# Fitting a nanobody to an endonuclease domain

How do you cover a greasy patch of protein without stranding its polar groups away from water? Our site, on an endonuclease domain-containing protein from Actinomycetes, poses that problem. Its helices and strands present tryptophans, methionines and branched aliphatic side chains, mixed with charged groups and backbone amides.

Here is the target: MGRVDMLVGSRLVIEVDSVAHHTDASAYSNDRRRDLELVSRGYLVVRITWHQVMYDWERVEQHILEIVGAGDHLGRVRAA

And here is the starting nanobody: DVQLVESGGGLVQAGGSLGLSCAASGTDFIVLLTGWYRQAPGKQREMVATSALDGDTNYADSAKGRFTISRDNAKNTVYLQMNSLKPEDTAVYYCNYRILSPSPPLGNYWGQGTQVTVSS

The two are predicted to dock like this:
Amino acid sequence: MGRVDMLVGSRLVIEVDSVAHHTDASAYSNDRRRDLELVSRGYLVVRITWHQVMYDWERVEQHILEIVGAGDHLGRVRAA
Amino acid sequence: DVQLVESGGGLVQAGGSLGLSCAASGTDFIVLLTGWYRQAPGKQREMVATSALDGDTNYADSAKGRFTISRDNAKNTVYLQMNSLKPEDTAVYYCNYRILSPSPPLGNYWGQGTQVTVSS
């Protein structure tokens, strides 16, 4: 387990990576492929690093609140 | 909505031990980071110990070797076992949870604080 995901609303995917996950070249490529697939289907994809969870939480939280406050977490997405 | 219930504080003699606990209520959240902080009178709140989702723990230098953080995921509860307590450990101890959930997406929750007093 190197990545945690949460769907917020209908289209906002928040992804949080562990330190071990982001240093693995295979995991890096797989993450980028999944992100591209999600975006192509209409998702907003936000990646949060472990460093941000530990040391920069307030700034990240503020940006997420702006997305939600604008209603951008809602809307149509396409099935796979 | 997450509510925290802290317990375990009190008065203890130097050299003694004390265990703290903090239970998080609610559903549909992932605990990204949880831990214990403390604040002595006239000082800034400082990290004591943290436990990350991936199992990593981190301790302040003042706590290493004496304090142990642990958690019970089934109960959504974090613990701090404090051994070999010293008068300088006297402070209000706060648990902290940083969570990911559907609503609100990110949450940073603090316990009410529990007093730990270590007498000489």

Numbering is sequential along each chain, with no antibody scheme. Every structure and binding effect here is computed, not measured. Each mutation is in the binder, and each mutant is built on, and compared with, the best design so far: the incumbent.

## 1. D54→N

Following D54→N, predicted binding is enhanced. In CDR2, the aspartate only grazes target S18, whereas the asparagine settles against target H21 and W50. A neutral amide is probably easier to draw out of water beside those rings than a carboxylate. This mutant becomes the incumbent.

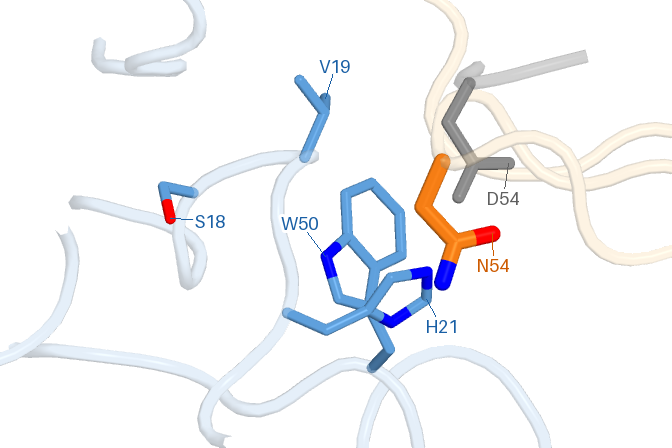
D54→N near target S18, V19, H21 and W50, with the old side chain gray, the new one orange and the target's residues blue. Here and below, any dashes link polar atoms that lie close in one sampled model; the discussion ignores those that don't recur across predictions.

## 2. L53→R/S101→E/L106→K

Basically, L53→R/S101→E/L106→K pushes predicted binding downward. The CDR3 leucine at 106 lies against target W57, V60, E61 and I64, while lysine only brushes E61. R53 keeps target W50 and adds M1, and position 101 stays marginal. The lost hydrophobic cover is a plausible cause, but three charges arrive together. We keep the incumbent.

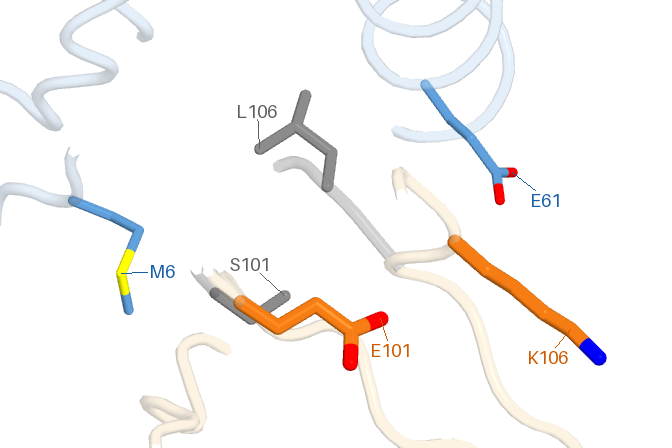
L106→K and S101→E near target M6 and E61, with the old binder laid onto the new pose.

## 3. L32→Y

For L32→Y, predicted affinity is severely compromised. This CDR1 leucine nestles among target V16, W50, V53 and W57; with tyrosine, no reliable complex emerges. The pocket probably lacks room for a rigid ring and its hydroxyl. Leucine stays.

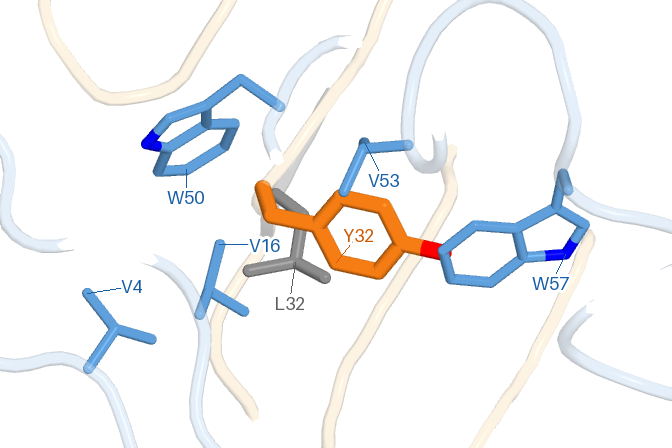
L32→Y laid onto the earlier pose, among target V4, V16, W50, V53 and W57.

## 4. N54→D/I99→P/S101→T

Benchmarked against the incumbent, N54→D/I99→P/S101→T ranks far lower for predicted binding, with no trustworthy pose. Position 54 reverts to aspartate, which the starting design accommodates, so that alone seems insufficient. Binder I99 and S101 only skim the target, but proline could distort the CDR3 backbone. We cannot separate the effects, and keep none of these mutations.

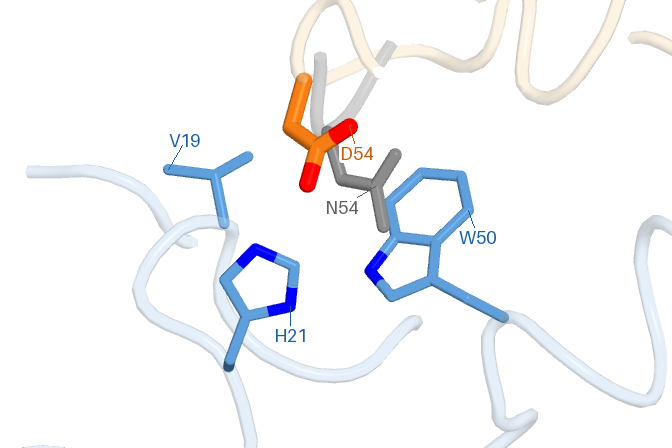
N54→D laid onto the earlier pose, beside target V19, H21 and W50.

## 5. L53→V/R98→F/S101→T

The L53→V/R98→F/S101→T combination sharply reduces predicted affinity, leaving no dependable pose. In the incumbent, CDR3's R98 hydrogen-bonds to the backbone of target V53 and M54 and leans on W57. Phenylalanine cannot donate those bonds. That makes it a suspect, although shortening binder L53, which rests on target W50, or altering S101 could contribute. The incumbent stands.

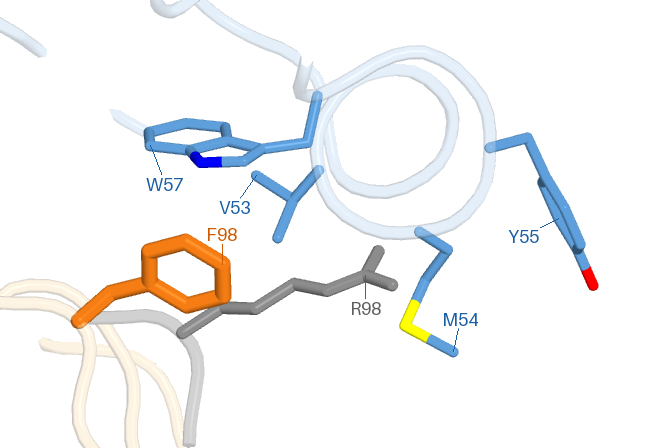
R98→F with target V53, M54, Y55 and W57.

## 6. D56→E/P105→G/L106→A

When D56→E/P105→G/L106→A is applied, contact with the target should strengthen. The longer E56 now rests on target M54, which aspartate hardly reaches. G105 gives up proline's close fit against target V8 and I64, while A106 retains W57, E61 and I64.

Nearby, binder P102 gains a backbone-to-backbone hydrogen bond with target G9, binder G107 bonds through its backbone to target W57, and binder P104 meets target L65. Smaller residues may let CDR3 settle differently, though no mutation is isolated. Binder N54 loses target H21, so that contact seems dispensable. All three mutations go forward.

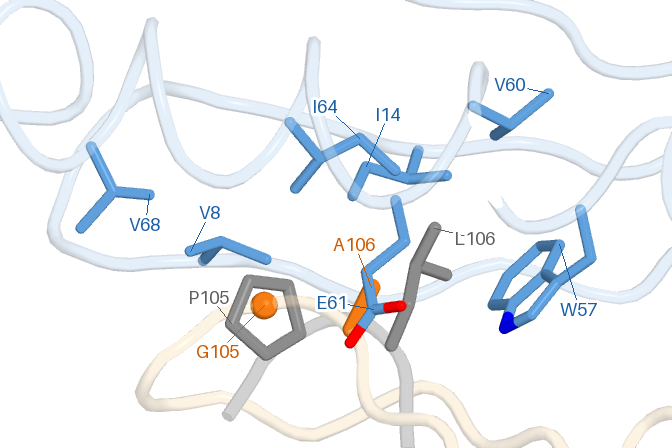
L106→A and P105→G with target V8, I14, W57, V60, E61, I64 and V68.

## 7. N58→R/I99→V/N108→T

Following N58→R/I99→V/N108→T, predicted binding is essentially unaltered. R58, previously a glancing asparagine, lies against target Y55 and hydrogen-bonds to it. V99 remains peripheral. T108 keeps the backbone bond to target E61 and trades packing on W57 for hydrogen bonds to W57 and E61, while binder G107 loses its bond. New hydrogen bonds need not bring a net gain, and the incumbent stays.

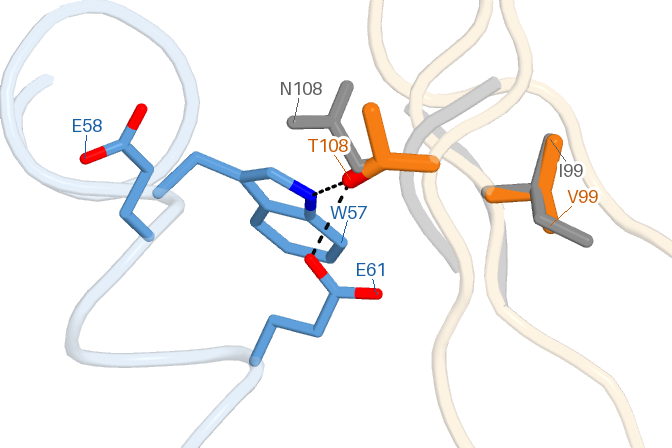
N108→T and I99→V with target W57, E58 and E61.

## 8. D28→G/N58→D/A106→L

Basically, D28→G/N58→D/A106→L pushes predicted binding almost nowhere. Position 28 only grazes target M6 either way, and D58 hydrogen-bonds to target Y55. The restored L106 regains target V60, but binder G107 again loses its bond. Either alanine or leucine appears acceptable at 106. Nothing is carried forward.

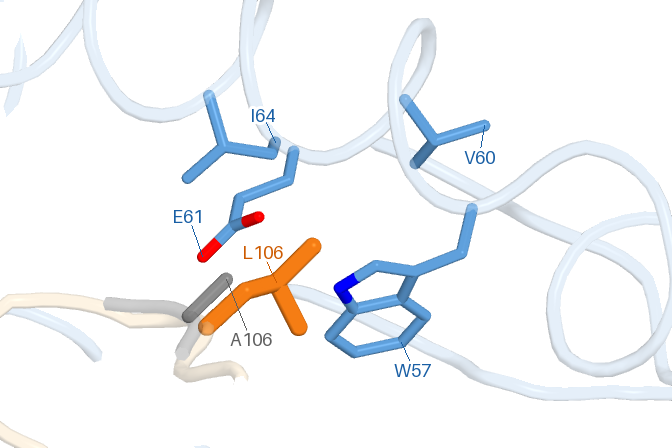
A106→L against target W57, V60, E61 and I64.

## 9. L33→E

For L33→E, predicted affinity is badly compromised, and no credible pose remains. This CDR1 leucine sits against target M54. A methionine side chain offers a carboxylate little compensation for lost water, which probably explains the result. We retain leucine.

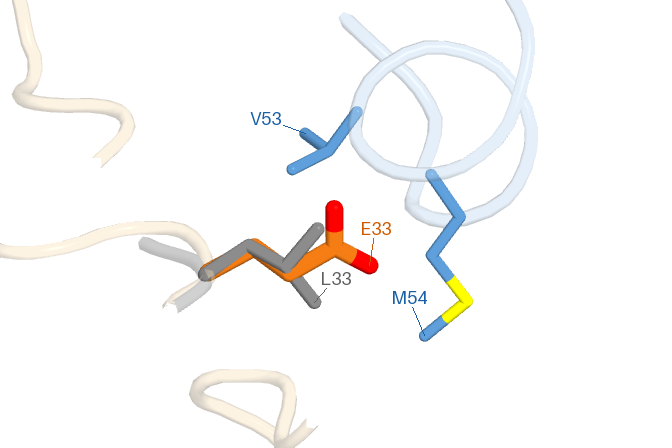
L33→E laid onto the earlier pose, beside target V53 and M54.

## 10. N58→R

Benchmarked against the incumbent, N58→R alone ranks about equally for predicted binding. Arginine again engages target Y55 through packing and hydrogen bonding, while binder P102 loses its bond to target G9. The changes may offset each other, or both may matter little. Asparagine stays.

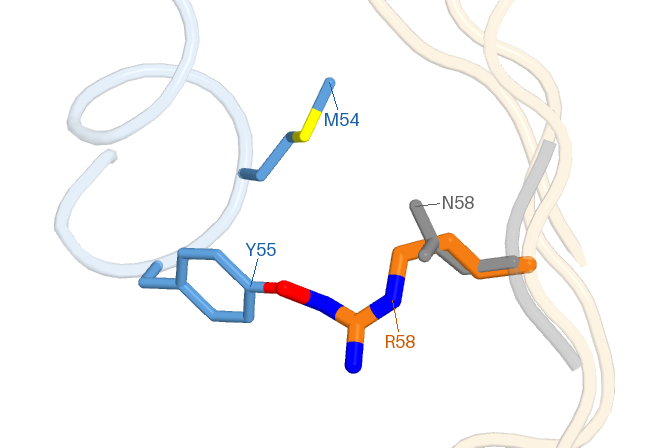
N58→R beside target M54 and Y55.

## 11. S103→V/P104→S/N108→T

The S103→V/P104→S/N108→T combination enhances predicted affinity. V103 brushes target V8, V68 and H73, where serine has no lasting contact. S104 loosens proline's hold on target L65. T108 hydrogen-bonds to target W57 and E61, and binder G107's bond disappears.

It is tempting to credit threonine, but it makes the same bonds in mutant 7 without a net gain. The benefit may depend on the changes at the loop tip. The whole set enters the incumbent.

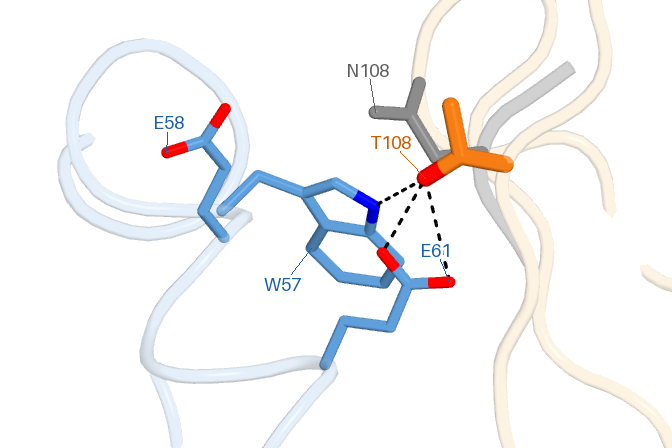
N108→T with target W57, E58 and E61.

## 12. N58→R/R98→F/G105→R

When N58→R/R98→F/G105→R is applied, contact with the target should weaken drastically. No convincing pose survives. N58→R is neutral on its own in mutant 10, which points to the others. R98→F again removes the donor to the target backbone, while G105→R puts bulk and charge near target V8, I14, I64 and V68. Either could be responsible, and the incumbent holds.

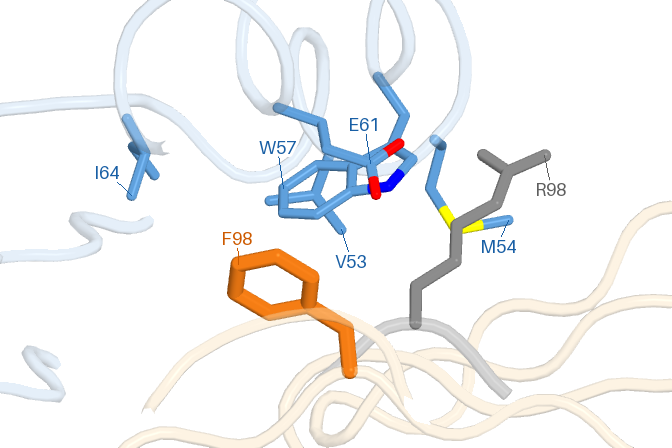
R98→F with target V53, M54, W57, E61 and I64.

## 13. P102→W

Following P102→W, predicted binding is reduced. Tryptophan preserves both the contact with target M6 and the backbone bond to G9, though binder I30 slips off target V4. The local contacts explain little; perhaps proline's rigidity helps shape the loop. We keep proline.

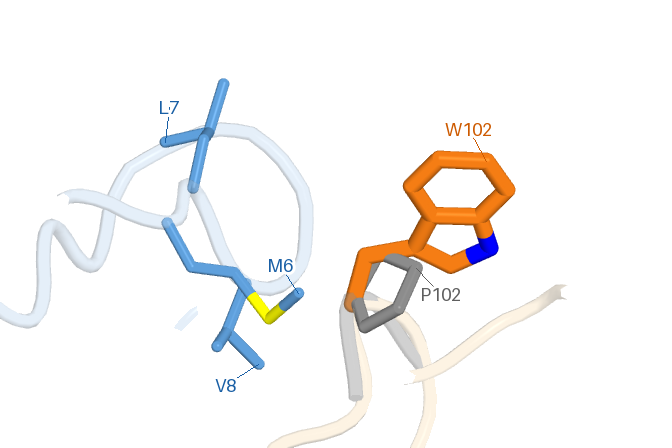
P102→W near target M6, L7 and V8.

## 14. V103→R

Basically, V103→R leaves predicted binding about where it is. Both side chains only skim target V8, V68 and H73, so arginine's charge can presumably stay in water. Valine remains, although it hardly seems essential.

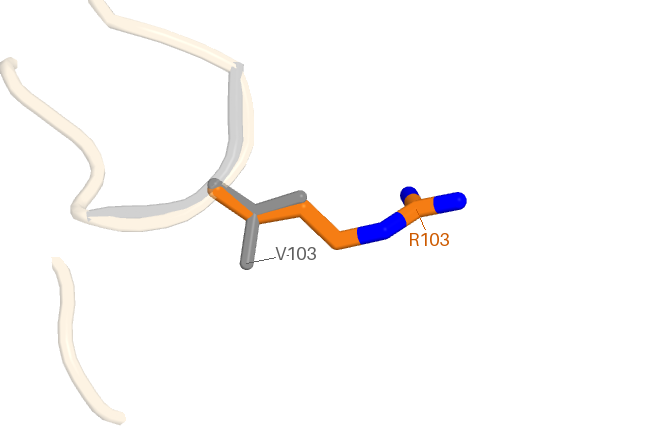
A close-up of V103→R, with no target residue near enough to draw.

## 15. L33→E/N54→L/P102→T

For L33→E/N54→L/P102→T, predicted affinity is heavily compromised, with no reliable pose. The mutant alters the binder's contacts with target M54, W50 and M6, respectively. Since L33→E alone has this effect in mutant 9, we learn little about the other two mutations. The incumbent is unchanged.

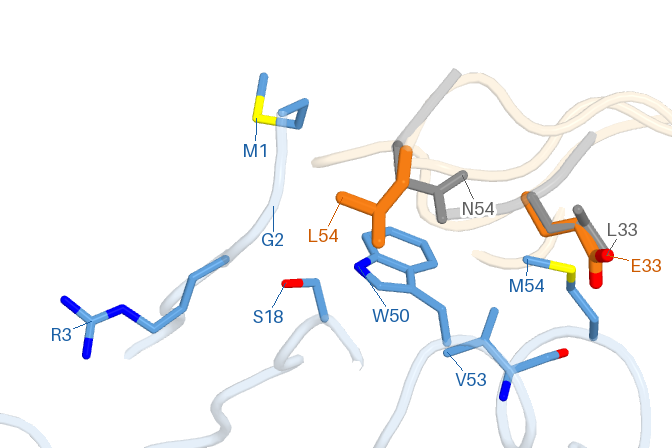
N54→L and L33→E laid onto the earlier pose, with target M1, G2, R3, S18, W50, V53 and M54.

## 16. T34→A/N58→R/I99→V

Benchmarked against the incumbent, T34→A/N58→R/I99→V ranks roughly level for predicted binding. Position 34 has no persistent target contact, and V99, like isoleucine, only grazes target W57. R58 lies against target M54 and Y55 and hydrogen-bonds to Y55, once more without evident benefit. We adopt none of them.

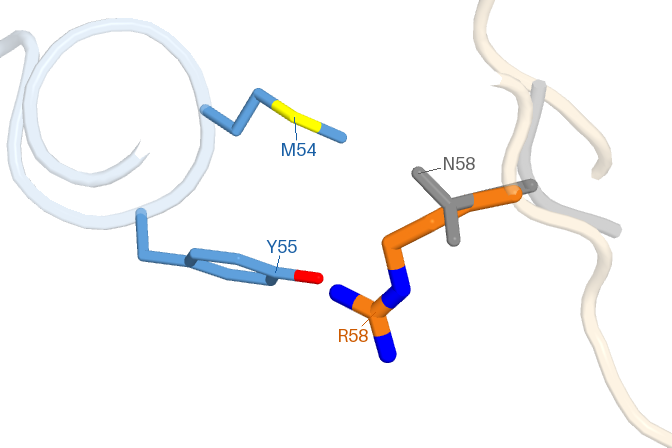
N58→R alongside target M54 and Y55.

## 17. I99→K

The I99→K substitution reduces predicted affinity. Both residues make only slight contact with target W57, so the interface offers no clear explanation. Since mutants carrying valine here hold level, a branched nonpolar residue may support CDR3 itself. Isoleucine stays.

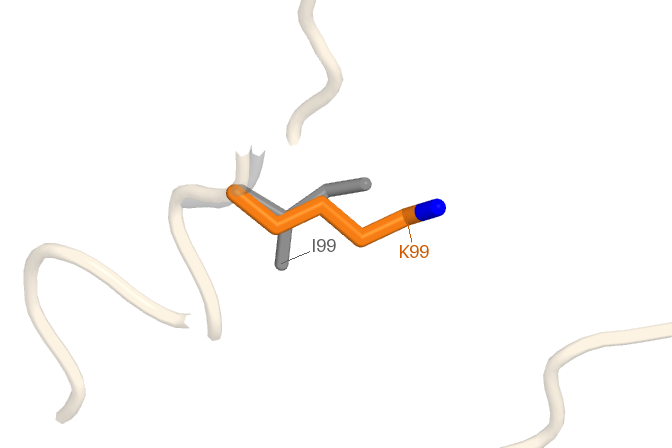
A close-up of I99→K, with no target residue near enough to draw.

## 18. S104→V

When S104→V is applied, contact with the target should persist largely unchanged. Serine brushes target V8, L65 and V68, and valine only the latter two. Added hydrophobicity probably achieves little without a snug fit, and we keep serine.

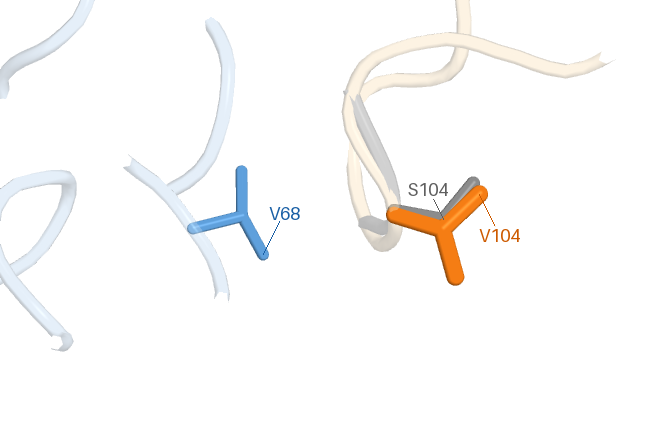
S104→V near target V68.

## What this target wants

The best design is mutant 11, which carries D54→N/D56→E/S103→V/P104→S/P105→G/L106→A/N108→T. It is predicted to bind far better than the start, with a confidently modelled interface.

Its sequence is: DVQLVESGGGLVQAGGSLGLSCAASGTDFIVLLTGWYRQAPGKQREMVATSALNGETNYADSAKGRFTISRDNAKNTVYLQMNSLKPEDTAVYYCNYRILSPVSGAGTYWGQGTQVTVSS

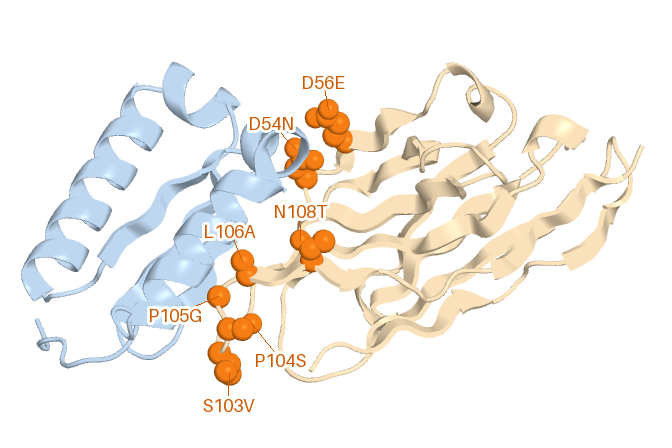
The final complex, with the target pale blue, the binder pale orange and side chains that differ from the start as orange spheres.

The predictions favor an aliphatic core: binder L32 among target V16, W50, V53 and W57, and binder L33 on target M54. Binder I30, L100 and P102 cover the strand around target M6, and binder A52 and L53 flank target W50. Of these, L32, L33 and P102 have support from single mutations. At binder 106, alanine or leucine suits the target helix around W57 and I64.

Polar groups are favored in specific places. Binder R98 reaches the backbone of target V53 and M54, and neutral N54 is preferred to aspartate beside target W50. Binder E56 on target M54, flexible G105, and T108 bonding to target W57 and E61 all belong to favorable combinations, with their separate shares unknown.

The predictions disfavor tyrosine at binder 32, glutamate at 33, lysine at 99 and tryptophan at 102. Phenylalanine at 98 and lysine at 106 are suspect, though seen only in combinations. The substitutions tried at binder 58, 103 and 104 suggest room for variation at the rim, but the modelled interface favors keeping its snug, nonpolar center intact.